How does a binder grip a surface where greasy side chains lie right beside charged ones? That is the problem posed by our target, a bacterial DUF302 domain-containing protein. The site mixes methionine, leucine, proline and tyrosine, which favor burial, with acidic residues and an arginine, which need water or a polar partner.

Here is the target: MRLYLLEDFTSDQITAITSRLNEMELAGAMEGIYWLPCPQELLSDVQKDHTEECGPHCMAVEINGTELRMELLVRARNKLRCECVSYASPELRAHMIKYIDDMLTELDIYV

And here is our starting nanobody: DVQLQASGGGSVQAGGSLRLSCVASQNIDSLLLTGWYRQVPGSQRERVALIVGGFINYAGSVEGRFTISRDNAKNSIYLQMNNLKPEDSAVYYCRAVKGSVYWGQGTQVTVSS

The predicted pose of the binder on its target:
Amino acid sequence: MRLYLLEDFTSDQITAITSRLNEMELAGAMEGIYWLPCPQELLSDVQKDHTEECGPHCMAVEINGTELRMELLVRARNKLRCECVSYASPELRAHMIKYIDDMLTELDIYV
Amino acid sequence: DVQLQASGGGSVQAGGSLRLSCVASQNIDSLLLTGWYRQVPGSQRERVALIVGGFINYAGSVEGRFTISRDNAKNSIYLQMNNLKPEDSAVYYCRAVKGSVYWGQGTQVTVSS
């Protein structure tokens, strides 16, 4: 498993992060699970070709206790299993990690 | 900080068309989500159309009649509304997500029978 893990958030910080993710309407069906969309231009060719049928392509973000975990696997929200489900390229994972870091900075959370 | 300026609302008769525009203050390539919502007084804002990483989603009540699109060169998101019905009367808001959620000021659409 490849993931981006941030630990040791205060309860106020977790509340702020959770509130922001809910406001963005990124919440999944399971409590603490959020689906962060990947930009189309950074997807693989297979993922781009599959966007209409399998999309949107997202990374799972889990908020659990005082931790945030983002799995670097690109999942297809409309298909459980497909060849378009694969780990992110170096460019895509860097983009998605920066997105999380920038969101935290906007909340005045410094990791 | 993203500023959104919505325009294009107005009054039309049933069966008519309108095109809403939303201009963003930042490059729309960097936005996580973009879309249109609408609100009738006394109700919650409801989703009309979203663009999510190249994927497009419509509310069932507008599918086949409305088309969302974007023009990255103009930093603009559009909603083409065809075959309008009185039930489509609402204030329409554009919405963008980039670390935070940003809303336009809304533009009134009124459809008379």
């Amino acid at each position: 498993m490849r993931l981006y893990l941030l630990e040791d958030f205060t309860s106020d910080q977790i509340t702020a992060i959770t509130s922001r993710l809910n406001e963005m309407e990124l919440a999944g069906a399971m409590e603490g699970i959020y689906w962060l969309p990947c930009p189309q231009e950074l997807l693989s060719d297979v993922q781009k070709d599959h966007t209409e049928e399998c999309g949107p392509h997202c990374m799972a973000v889990e908020i659990n206790g005082t931790e945030l975990r983002m799995e670097l696997l690109v999942r297809a929200r409309n298909k459980l299993r497909c060849e378009c489900v694969s780990y992110a390229s170096p460019e895509l994972r860097a983009h998605m990690i920066k997105y999380i870091d920038d969101m935290l900075t906007e909340l005045d959370i410094y990791v | 900080d993203v500023q959104l300026q919505a325009s294009g609302g107005g009054s039309v008769q049933a069966g008519g068309s309108l095109r809403l525009s939303c201009v963003a203050s930042q490059n729309i390539d960097s936005l996580l989500l973009t879309g249109w919502y609408r609100q009738v007084p006394g109700s919650q804002r409801e989703r009309v159309a979203l663009i999510v990483g190249g994927f497009i989603n419509y509310a069932g009540s507008v599918e086949g009649r409305f088309t969302i699109s974007r023009d990255n060169a103009k930093n603009s998101i559009y909603l083409q509304m065809n075959n309008l019905k009185p039930e489509d009367s609402a204030v329409y808001y554009c919405r963008a997500v980039k670390g935070s959620v940003y809303w336009g000021q809304g533009t009134q659409v009124t459809v008379s029978s």

Every structure and binding outcome here is computed, not measured. Numbering runs sequentially along each chain and follows no antibody scheme. Each trial builds on the best design so far, the current lead, and is judged against it.

## Trial 1: position 101

With V to W at position 101 in place, predicted binding falls sharply. The binder's V101, in CDR3, rests against target E23 and M24, while the variant has no reliable bound arrangement. Tryptophan may simply be too large here.

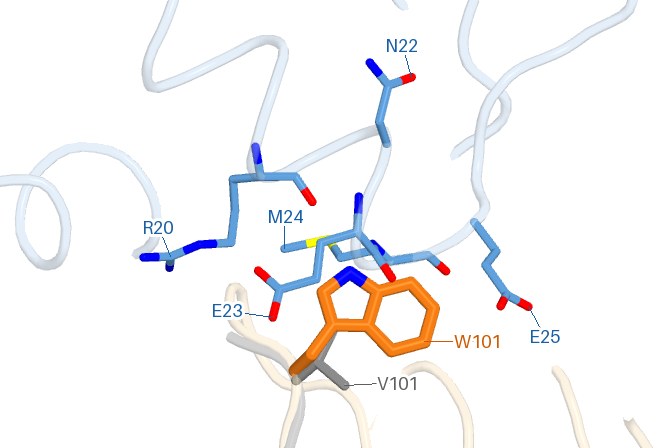
V to W at position 101, overlaid on the earlier pose near target E23 and M24, with the old side chain gray, the new one orange and target residues blue. Dashes in these pictures mark polar contacts in a single prediction; the text goes by what most predictions agree on, which may be fewer bonds.

## Trial 2: positions 53 and 98

Once G to H at position 53 and K to Y at position 98 are introduced, the nanobody is predicted to bind much more weakly. Originally, G53 in CDR2 only grazes target C38, Q40 and T51, and K98 in CDR3 grazes target Y99 and E106. The variant cannot be placed confidently, so contacts don't explain the loss.

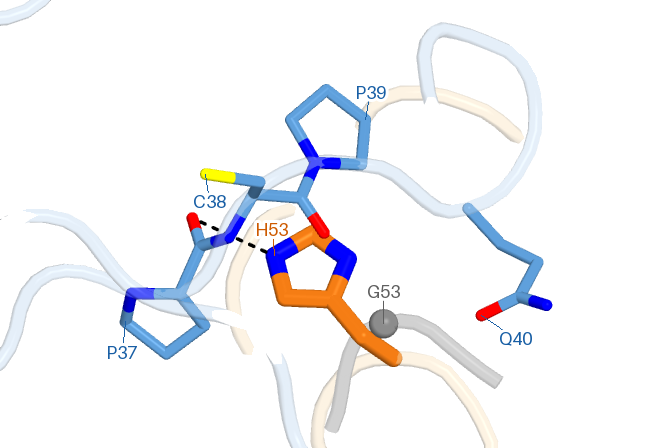
G to H at position 53, beside target C38 and Q40.

## Trial 3: positions 32 and 100

For L to Y at position 32 with S to E at position 100, the model expects binding to fall steeply. L32, in CDR1, nestles against target L36, P37 and Y99, while S100, in CDR3, hydrogen-bonds to target R20 and E106. No convincing complex emerges afterward. Crowding by tyrosine and repulsion between glutamates are both plausible causes.

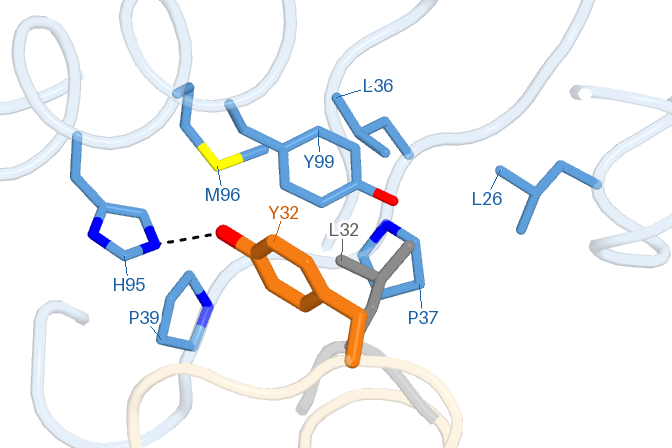
L to Y at position 32, among target L36, P37 and Y99.

## Trial 4: position 55

We try F to Y at position 55, and the prediction is a tighter binder than the current lead. This CDR2 ring still lies against target G55 and P56, and its added hydroxyl now hydrogen-bonds to target N78, which probably explains the gain. We carry the substitution forward.

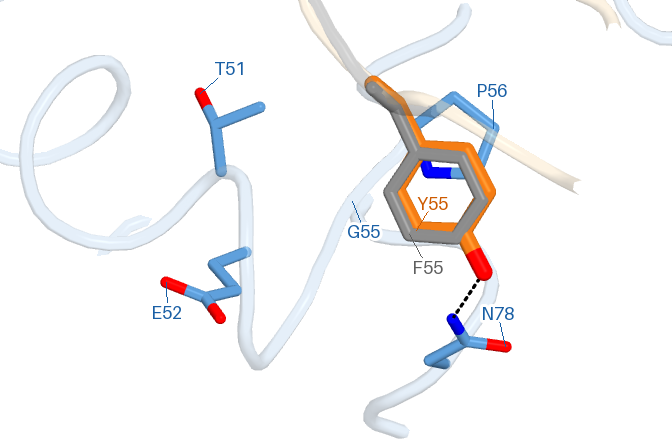
F to Y at position 55, with target G55, P56 and N78.

## Trial 5: positions 53 and 95

The variant with G to Y at position 53 and R to V at position 95 shows far poorer predicted binding. In the current lead, R95 of CDR3 hydrogen-bonds to the backbone of target E23, which a valine side chain cannot do. Bulk at 53 may also hurt, but the variant's placement is uncertain and neither substitution is tested alone.

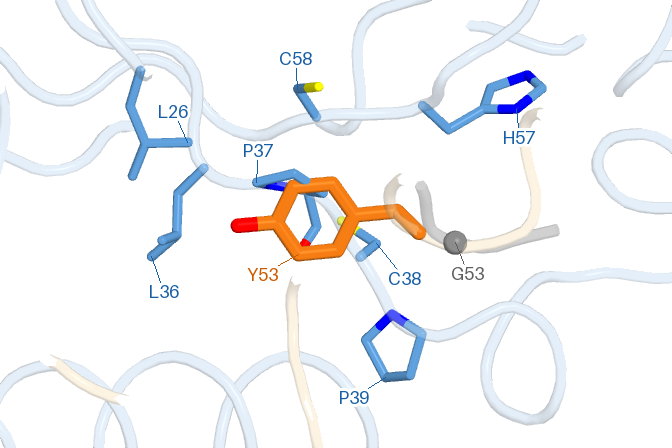
G to Y at position 53, overlaid on the earlier pose near target P37 and C38.

## Trial 6: positions 33 and 100

With L to F at position 33 and S to W at position 100 in place, modelled binding falls. In CDR1, L33 only brushes target M24, L26 and P37, whereas phenylalanine packs against L26. W100 leans on target R20 but gives up serine's hydrogen bonds to R20 and E106. That loss may outweigh both the packing and a new salt bridge from binder R95 to target E25.

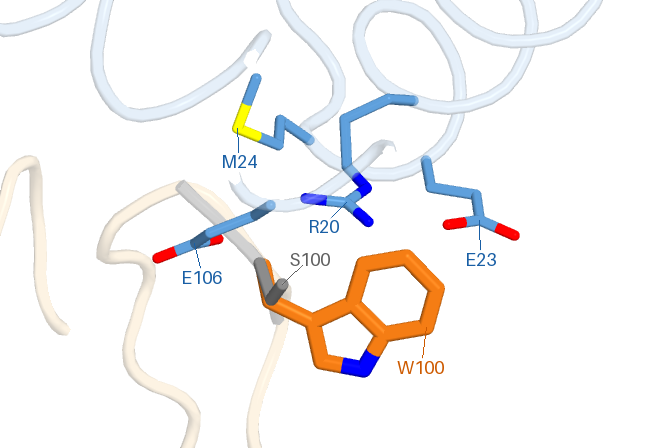
S to W at position 100, near target R20 and E106.

## Trial 7: positions 33 and 98

Once L to F at position 33 is paired with K to G at position 98, we get a much weaker predicted binder. Both original residues touch the target only lightly, and the variant has no dependable pose to explain the drop. Glycine might make CDR3 too flexible.

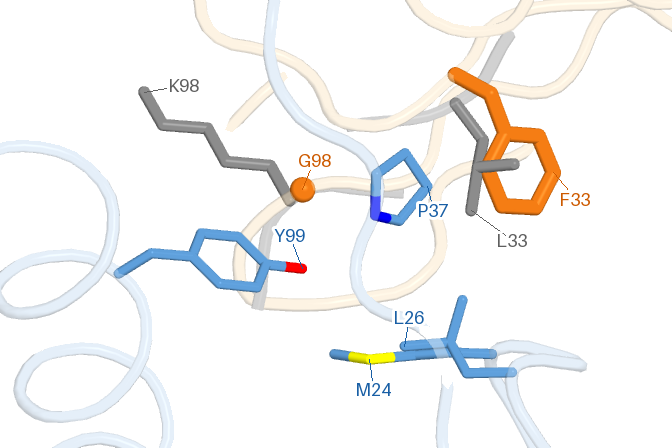
L to F at position 33 and K to G at position 98, with target L26 and Y99.

## Trial 8: positions 32 and 54

For L to F at position 32 with G to S at position 54, binding is expected to drop heavily. G54, in CDR2, skims target Q40 and T51, and the variant finds no trustworthy pose. As in trial 3, a ring may overfill leucine's hydrophobic spot, though each time another substitution could be responsible.

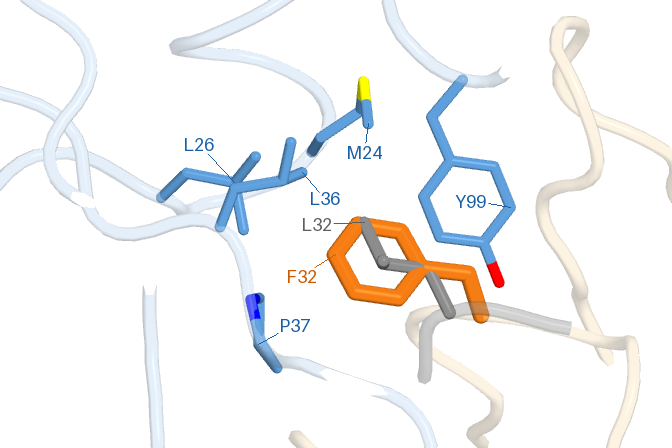
L to F at position 32, among target L26, L36, P37 and Y99.

## Trial 9: position 54

Now G to D at position 54, alone: the prediction is a far looser binder than the current lead. Glycine's faint contact with target Q40 and T51 offers little explanation, and we cannot say reliably where the aspartate sits.

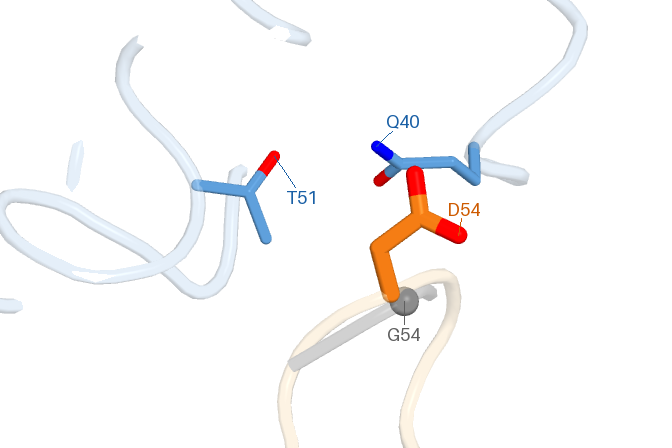
G to D at position 54, overlaid on the earlier pose beside target Q40 and T51.

## Trial 10: positions 33 and 99

The variant with L to K at position 33 and G to Y at position 99 shows far better predicted binding. Where leucine hardly engaged, K33 hydrogen-bonds to the backbone of target M24 and E25. In CDR3, glycine offered only backbone hydrogen bonds, to target R20 and Y99. The new tyrosine keeps the R20 bond, lies along the target helix bearing Y99, D102, M103 and E106, and hydrogen-bonds to D102.

Other binder residues adjust: Y55 reaches target T51, the K98 backbone bonds to target Y99, R95 trades target E23 for a salt bridge with E25, and S100 loses its bond to target E106. Either substitution could drive the gain, and both join the current lead.

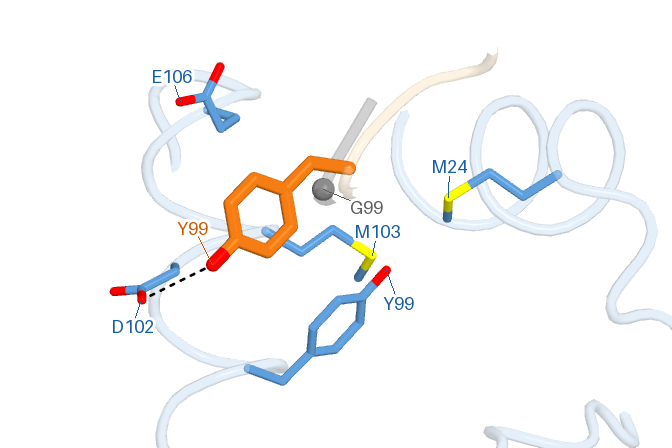
G to Y at position 99, against target Y99, D102, M103 and E106.

## Trial 11: positions 55 and 98

With Y to P at position 55 and K to S at position 98 in place, computed binding falls a long way. Proline still touches target T51, G55 and P56 but loses the N78 hydrogen bond. Serine preserves the backbone bond to target Y99. Such modest changes hardly explain the drop; perhaps proline strains CDR2.

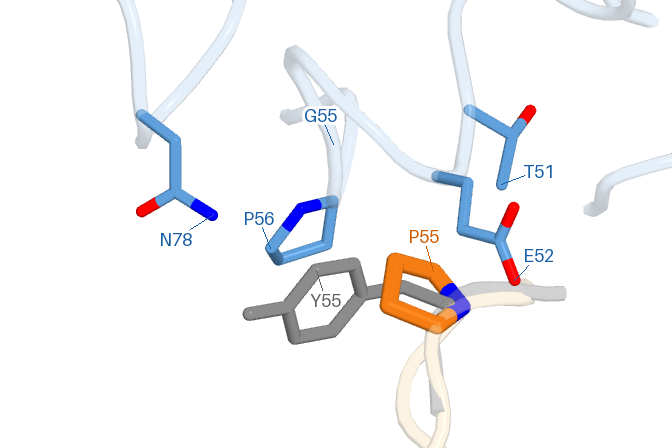
Y to P at position 55, with target T51, P56 and N78.

## Trial 12: positions 34 and 54

Once T to M at position 34 and G to D at position 54 are introduced, the nanobody becomes a tighter predicted binder. Position 34, in CDR1, makes no lasting target contact before or after. D54 now settles against target Q40, with a backbone hydrogen bond. Binder R47, in the framework, gains a salt bridge to target E25, and R95 regains target E23, while Y55 lets go of target T51 and N78.

Remember that this aspartate fares badly in trial 9. Context evidently matters, whether it comes from M34 or from trial 10's substitutions. We keep both M34 and D54.

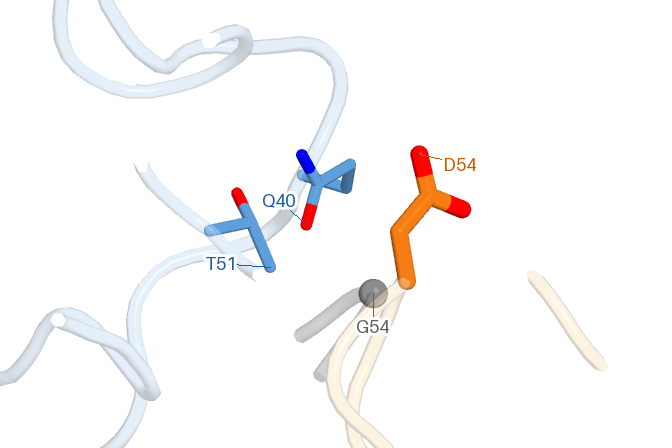
G to D at position 54, beside target Q40 and T51.

## Trial 13: positions 97 and 99

For V to L at position 97 with Y to F at position 99, the model expects a large fall in binding. Leucine, in CDR3, keeps valine's contact with target M24. Phenylalanine keeps the helix packing but has no hydroxyl for target D102. Binder K33 also loses its hydrogen bonds, and R47 its salt bridge, suggesting that packing alone is insufficient.

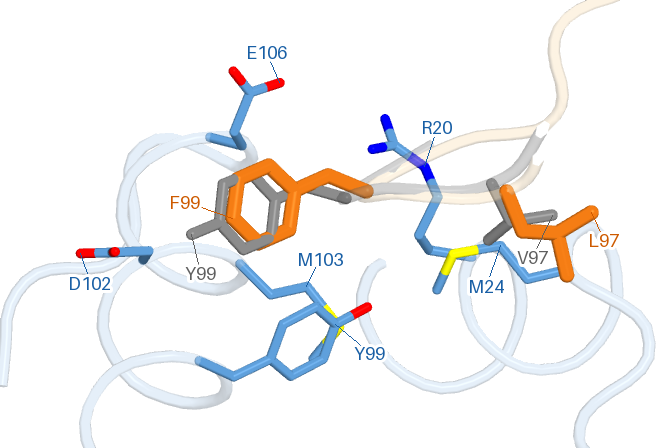
V to L at position 97 and Y to F at position 99, with target M24 and D102.

## Trial 14: position 55

Next is Y to W at position 55, predicted to bind about on par with the current lead. Tryptophan still covers target G55 and P56, adding contact with T51 and a hydrogen bond to the G55 backbone. Extra contacts need not pay off, and we stay with tyrosine.

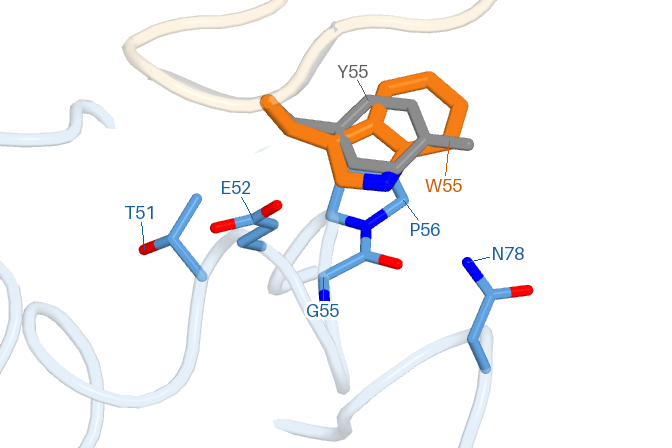
Y to W at position 55, with target T51, G55 and P56.

## Trial 15: positions 55 and 101

The variant with Y to N at position 55 and V to I at position 101 shows much poorer modelled binding. Asparagine bonds to the backbone of target T51 and touches P56, but leaves target G55. Isoleucine keeps valine's partners. Meanwhile, binder Y37 and R47 lose their bonds to target E25, and R95 its bond to target E23, so the damage may be indirect.

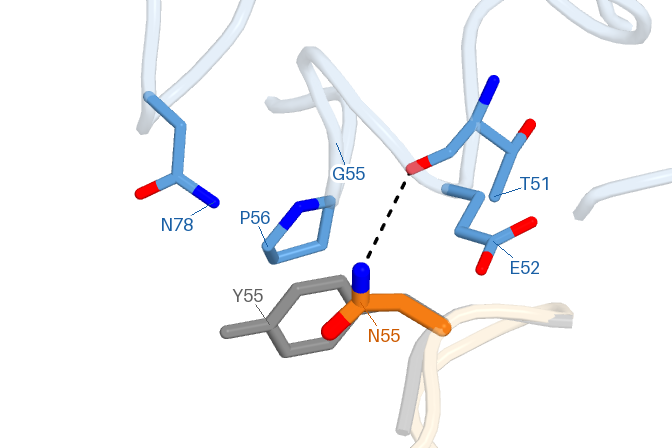
Y to N at position 55, near target T51, G55 and P56.

## Trial 16: positions 32 and 101

With L to V at position 32 and V to I at position 101 in place, predicted binding falls sharply. The shorter V32 retains target P37 and Y99 but no longer reaches L26 or L36. I101 still meets target E23 and M24, yet binder R47 and R95 again lose their respective bonds to target E25 and E23. Isoleucine may nudge this region, although it is never tested alone.

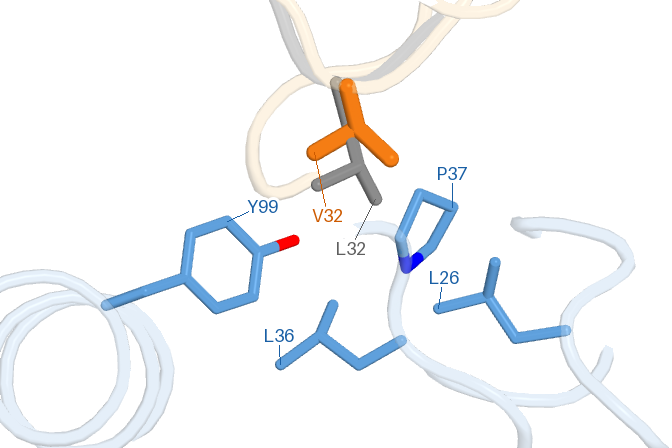
L to V at position 32, among target L26, L36, P37 and Y99.

## What this target wants

The best design comes from trial 12 and is predicted to bind far better than the start, with a confidently modelled interface. It carries K33, M34, D54, Y55 and Y99.

Its sequence is: DVQLQASGGGSVQAGGSLRLSCVASQNIDSLLKMGWYRQVPGSQRERVALIVGDYINYAGSVEGRFTISRDNAKNSIYLQMNNLKPEDSAVYYCRAVKYSVYWGQGTQVTVSS

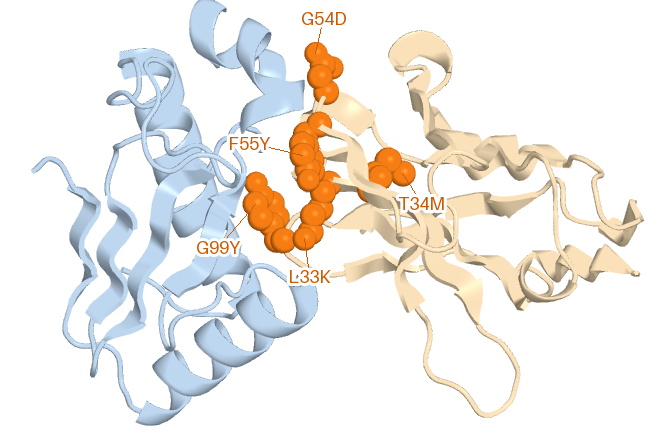
The final complex, with the target pale blue, the binder pale orange and side chains that differ from the start as orange spheres.

The predictions favor modestly sized hydrophobic residues on the binder: L32 against target L26, L36, P37 and Y99, V52 against target P37 and P56, and V97 and V101 against target M24. They also favor rings that can hydrogen-bond, with tyrosine or tryptophan at binder position 55 and tyrosine at 99, reaching target D102.

Around target E25, they favor hydrogen-bond donors and positive charge, supplied by binder K33, Y37, R47 and R95. The evidence for binder K33 and Y99 comes as a pair, and D54 is favored only in their company and alongside M34.

The predictions argue against tryptophan at binder position 101. More tentatively, because these substitutions come in pairs, they discourage resizing L32, rings at 53, proline or asparagine at 55, and isoleucine at 101. Above all, they favor filling the greasy patches while keeping the neighboring polar bonds intact.